Mutations of a minibinder against a Xanthomonas PPC domain

The target, from a PPC domain-containing protein of Xanthomonas: TDAKAALEAVLVEPCDPATESCAPTAIALTNKAPLAGLSGTYGSSTLYSFEAKAGAVLSFMTYGGTGDVSVYVSYEAEPSATSFDAKSTRPGNSETVRFTAPKAGTYYIKLVGASDYAKLTLVARQ

The starting binder, of 63 residues: MSEKEKLEALKEKLKKAKSIFEFYEIVLDFKIENGLDYEADDYLRELKRNGEINPDDYSENLQ

The two are predicted to dock like this:
Amino acid sequence: TDAKAALEAVLVEPCDPATESCAPTAIALTNKAPLAGLSGTYGSSTLYSFEAKAGAVLSFMTYGGTGDVSVYVSYEAEPSATSFDAKSTRPGNSETVRFTAPKAGTYYIKLVGASDYAKLTLVARQ
Amino acid sequence: MSEKEKLEALKEKLKKAKSIFEFYEIVLDFKIENGLDYEADDYLRELKRNGEINPDDYSENLQ
Repeated sequence: TDAKAALEAVLVEPCDPATESCAPTAIALTNKAPLAGLSGTYGSSTLYSFEAKAGAVLSFMTYGGTGDVSVYVSYEAEPSATSFDAKSTRPGNSETVRFTAPKAGTYYIKLVGASDYAKLTLVARQ
Repeated sequence: MSEKEKLEALKEKLKKAKSIFEFYEIVLDFKIENGLDYEADDYLRELKRNGEINPDDYSENLQ
């Protein structure tokens, strides 16, 4: 229990939203590896990340399924509907965000339900 | 080539796709190469409506 208690103390200490900013939990995307079967409710959000290289065109695309999803993307920061580097908020689930000259580092991608959505695929490609 | 000719060529490539993932790789390649993101999406919606493509019918989507 000593090792478990120490591990739990570390986990609690870095992420206490009542008193501190918590680093967001993000699901890592892999280049050219679609992540299928995604769902969410109206107004919900889910955060993804992608480790980009500089210079090669970087694209994020959603497609398929049902409903209406919106996509927000930021470099090295969690995006939101009011704070983003790029977005795609078209009706339906066909969304594309592209960076023609990306920086090396972590891109964060937030999917927000503009309605309930289901069976959505998200892919990052560079 | 004209936008119409590019879109017709896209349609012919999409008819050869063997999976939903290949289908949308072709779409993404087209968007990156031509910068016709909205135009491609609108065209695909029309093709789906008139039955010329059936992306929802790939086995990966019939879960």

The site comprised target strand residues, including S59, M61, Y63, T96, R98 and R125, and loop residues such as P34, V57 and R90. Binder helices 2 and 3 lay against it. All structures and effects on binding described here came from calculation, not experiment. Each round mutated the running best, initially the starting design, and was compared with it.

Round 1. I32A in helix 2, with Y38N, D41Y and D42Q in helix 3, gave a large predicted loss. I32 had rested on target R125, Y38 had lain against target R90, and both aspartates had formed salt bridges with R90. The variant could not be placed reliably, and no single mutation could be blamed.

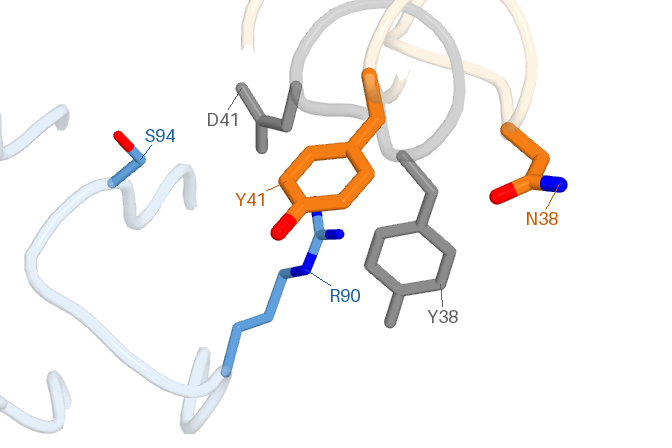
D41Y and Y38N overlaid on the earlier pose near target R90 and S94, with old side chains gray, new ones orange and target residues blue. Each close-up shows one of several predicted models, with close polar atoms joined by dashes; a bond that most other predictions lack is treated as absent in the text.

Round 2. I20L, Y24P, L28F and K31T, all in helix 2, ranked far worse. Y24 had covered target M61 and Y63, L28 had met M61 and R125, and K31 had hydrogen-bonded to T96; I20 only grazed Y63. No dependable binding mode emerged. Proline may have distorted the helix besides removing an aromatic ring.

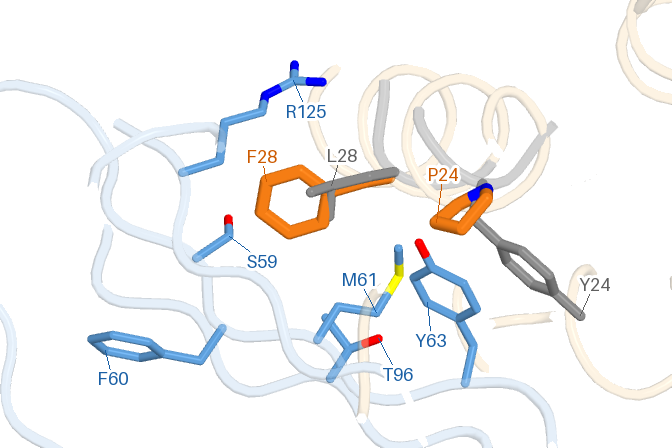
L28F and Y24P overlaid on the earlier pose near target M61, Y63 and R125.

Round 3. D41Y alone was strongly disfavored by the calculation. Tyrosine could not replace this helix 3 aspartate's salt bridge to target R90, and the binder's position became uncertain. The site probably needed the charge, lacked room for the ring, or both.

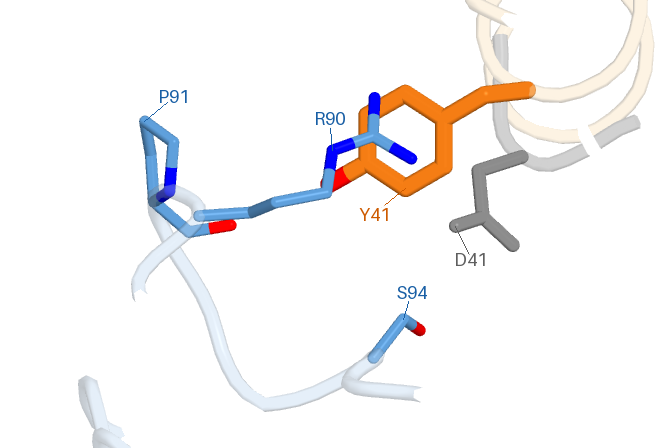
D41Y overlaid on the earlier pose beside target R90, P91 and S94.

Round 4. With E25K in helix 2, the modelled interface deteriorated sharply. The glutamate had only brushed target R125, yet the variant had no convincing placement. Reversing the charge beside an arginine plausibly turned attraction into repulsion.

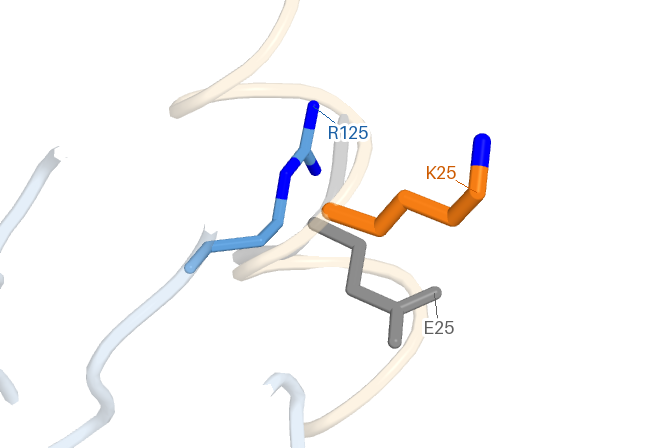
E25K overlaid on the earlier pose beside target R125.

Round 5. E25Y together with D41Y also ranked far worse. Acids near target R125 and R90 both became bulky neutral rings, and the complex was again poorly defined. Since D41Y alone had done as much, the effect of E25Y remained unknown.

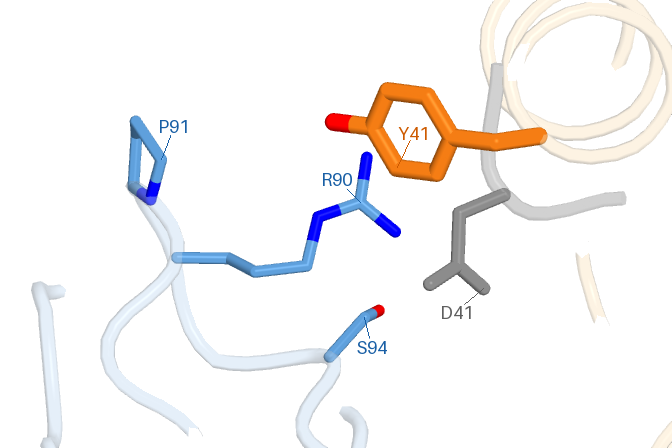
D41Y overlaid on the earlier pose near target R90, P91 and S94.

Round 6. I53L, in a binder loop, brought a large predicted gain and entered the running best. Neither side chain touched the target consistently. Elsewhere, binder Y38 gained a backbone hydrogen bond with target R90, and D41 settled against target S94. The effect was presumably indirect, perhaps through the seating of helix 3.

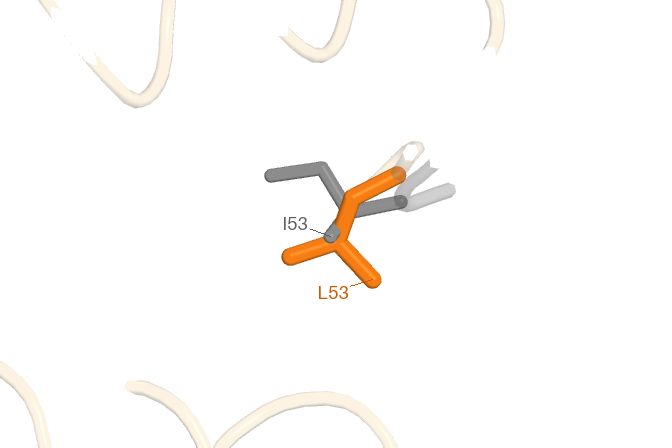
I53L, with no target residue near enough to be drawn.

Round 7. K31T in helix 2 and D37E in helix 3 produced a large predicted loss, with no trustworthy pose. K31 had lain across target M61 and T96, hydrogen-bonding to the latter, while D37 had touched T96 and paired with R98. Threonine may have been too short or glutamate too long, even though it kept the charge.

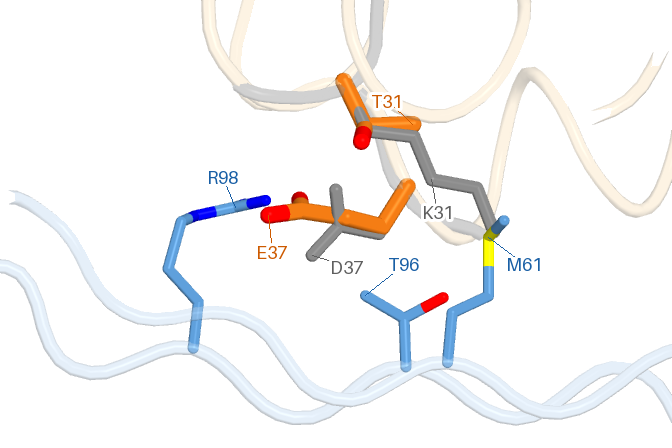
K31T and D37E overlaid on the earlier pose near target M61, T96 and R98.

Round 8. The calculation strongly disfavored F21M, Y24R, L28G and K31V. These helix 2 positions had covered target P34, S59, M61, Y63, T96 and R125. Losing both rings and the leucine side chain probably stripped away much of the nonpolar contact surface, and the model found no secure fit.

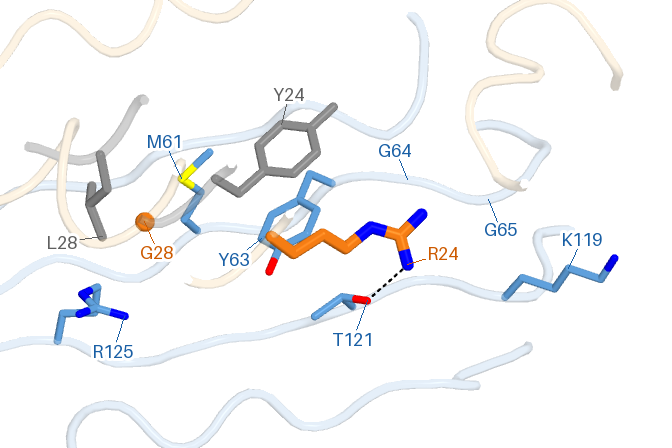
Y24R and L28G with target residues including M61, Y63 and R125.

Round 9. F21Q in helix 2, with D37S, Y38Q and R45K in helix 3, ranked far worse and left the docking uncertain. The mutations removed the ring on target P34, the acid paired with R98 and the ring against R90, while retaining a positive charge at position 45, near R90. Their effects could not be separated.

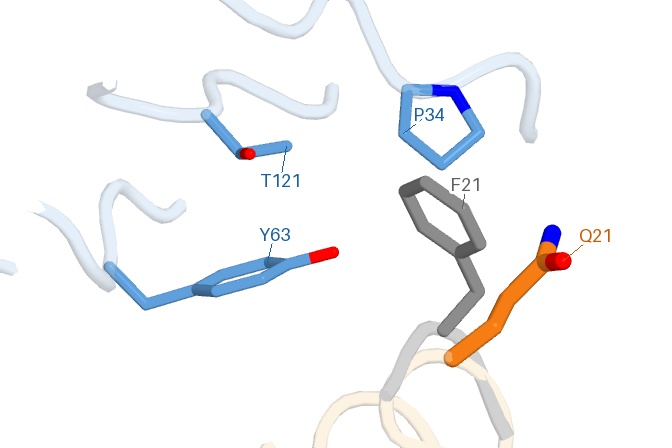
F21Q overlaid on the earlier pose near target P34, Y63 and T121.

Round 10. The modelled interface deteriorated greatly with I20K and L28N in helix 2. K20 made fuller contact with target Y63, and N28 hydrogen-bonded to target S59 while still touching M61 and R125, but binder Y38 lost its backbone hydrogen bond. The new contacts may not have repaid the cost of burying polar groups.

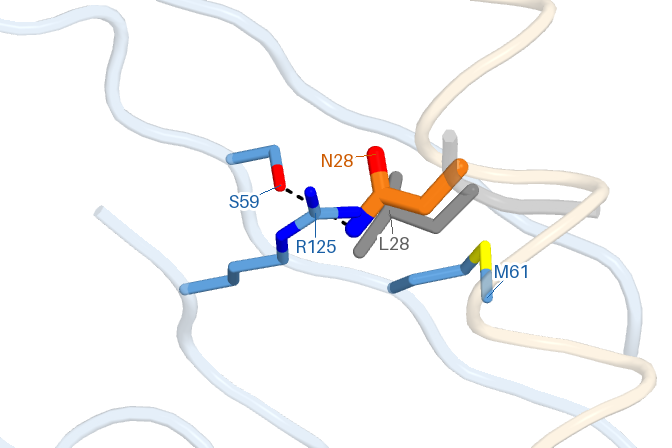
L28N beside target S59, M61 and R125.

Round 11. A9I in helix 1 and R45Q in helix 3 ranked better, and both were carried forward. Neither new residue held a steady target contact, but glutamine removed a positive charge close to target R90, a plausible though unisolated benefit. Binder E25 gained a backbone hydrogen bond with target R125 and Y38 a hydrogen bond to S88, while L28 left target S59.

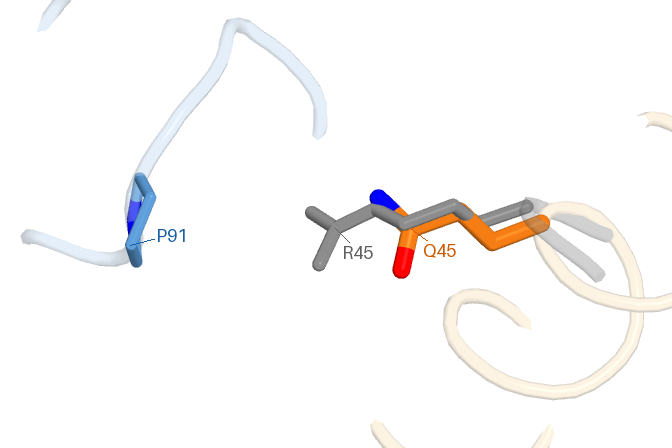
R45Q near target P91.

Round 12. L28M, I32E, Y38D and the binder loop mutation S59P gave a large predicted loss. M28 extended its reach to target Y63 and V123, E32 paired with R125, and D38 paired with R90; P59 stayed clear of the target. However, the binder shifted, pulling F21 off target P34 and A36, and Y24 off M61. The added salt bridges apparently did not make up for that packing.

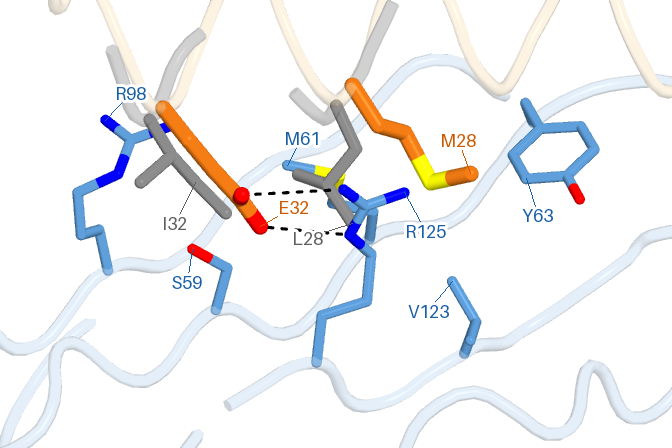
L28M and I32E among target S59, M61, Y63, R98, V123 and R125.

Round 13. L28A, I32D, Y38E and Q63A, at the binder's C-terminus, were heavily disfavored by the calculation. D32 bridged target R98 and R125, and A28 still touched M61 and R125, but E38 scarcely reached R90, where tyrosine had packed. Position 63 made no lasting contact. Binder F21 lost target A36, and E25 its backbone hydrogen bond. Reduced nonpolar bulk may have outweighed the new charge pairs.

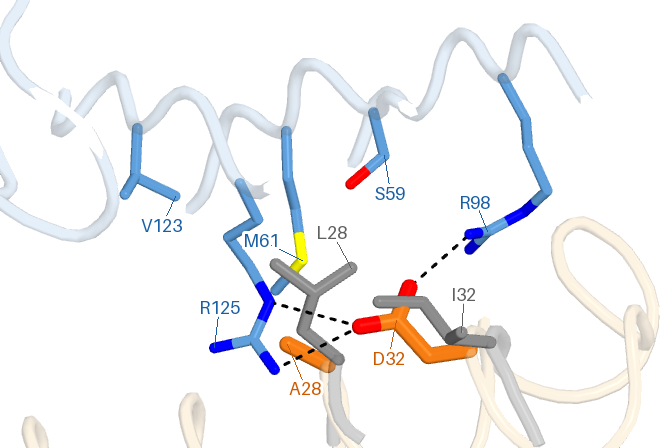
L28A and I32D among target S59, M61, R98, V123 and R125.

Round 14. With E25D, L28M, Y38D and the loop mutation L62P, the modelled interface improved, and all four joined the running best. D25 exchanged a backbone hydrogen bond for a salt bridge with target R125, and flexible M28 added target S59 to its contacts. D38 gave up the bond to S88 and paired with R90, as did D41; P62 stayed off the interface. Binder I32 gained target V57, although contacts with A36, M61 and T96 were lost by F21, K31 and D37 respectively. L28M and Y38D had also appeared in round 12, so their value probably depended on context, perhaps on keeping I32.

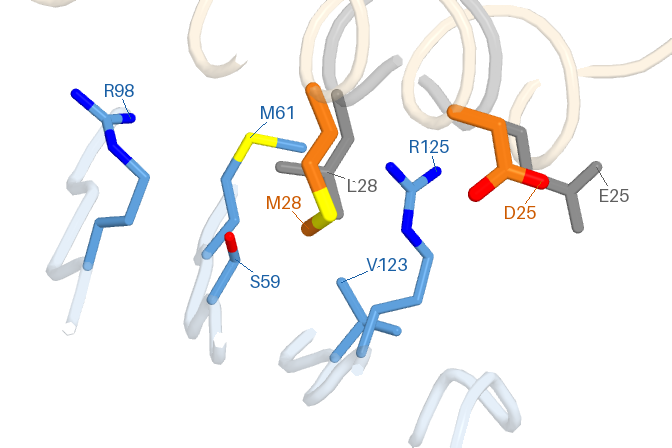
L28M and E25D among target S59, M61, R98, V123 and R125.

Round 15. Y24K alone in helix 2 ranked far worse, and the model lost a well-defined pose. Tyrosine had covered target M61 and Y63. A flexible, charged lysine presumably could not supply the broad, flat surface that suits methionine and aromatic partners.

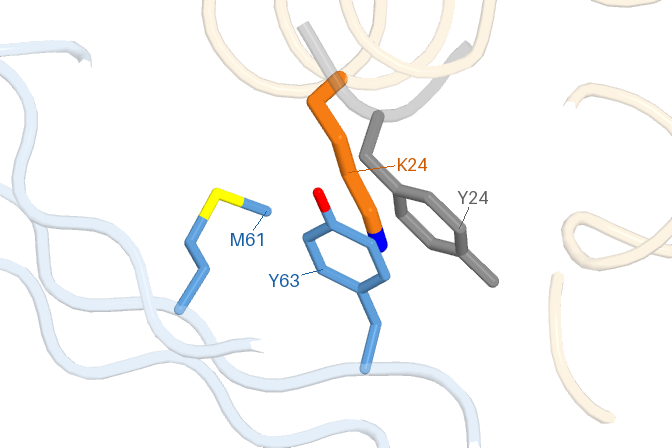
Y24K overlaid on the earlier pose beside target M61 and Y63.

Round 16. A large predicted loss followed D29G in helix 2. The salt bridge to target R125 dwindled to a glancing contact, and gains elsewhere, including binder F21 on target A36 and M28 on F60, did not compensate. The missing charge was the likely cause, though glycine may also have loosened the helix.

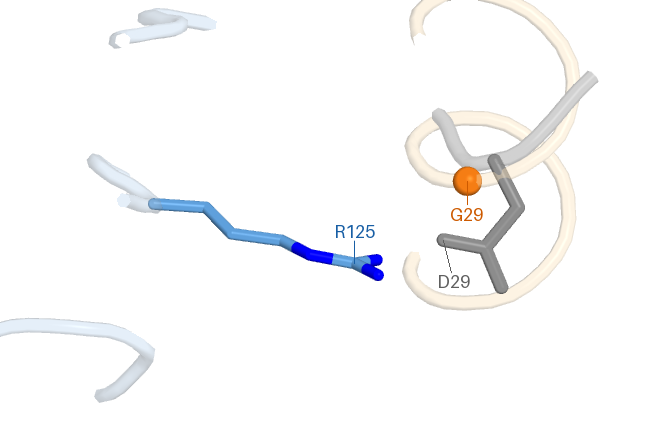
D29G beside target R125.

The best design overall came from round 14 and carried A9I, E25D, L28M, Y38D, R45Q, I53L and L62P. It ranked far better than the start, with a confidently predicted interface.

Its sequence: MSEKEKLEILKEKLKKAKSIFEFYDIVMDFKIENGLDDEADDYLQELKRNGELNPDDYSENPQ

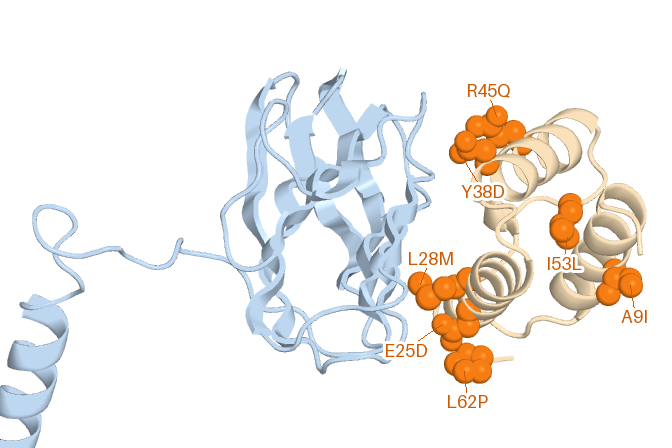
The final complex, with the target pale blue, the binder pale orange and mutated side chains as orange spheres.

The predictions favored a nonpolar center flanked by acids. On binder helix 2, that meant an aromatic residue at 24 over target M61 and Y63, with F21 on P34, leucine or methionine at 28 on M61, I32 on V57, and K31 reaching T96. The target's arginines were met by aspartates: binder positions 25 and 29 for R125, 37 for R98, and 38, 41 and 42 for R90. Single mutations supported Y24, D29, D41 and the noncontacting L53 most directly; the other preferences rested largely on contacts and combined mutations. The calculation disfavored lysine at 25 and the loss of those isolated aromatic or acidic contacts, and every variant with a small or polar residue at 28 or 32 ranked far worse, even when it made new hydrogen bonds or salt bridges.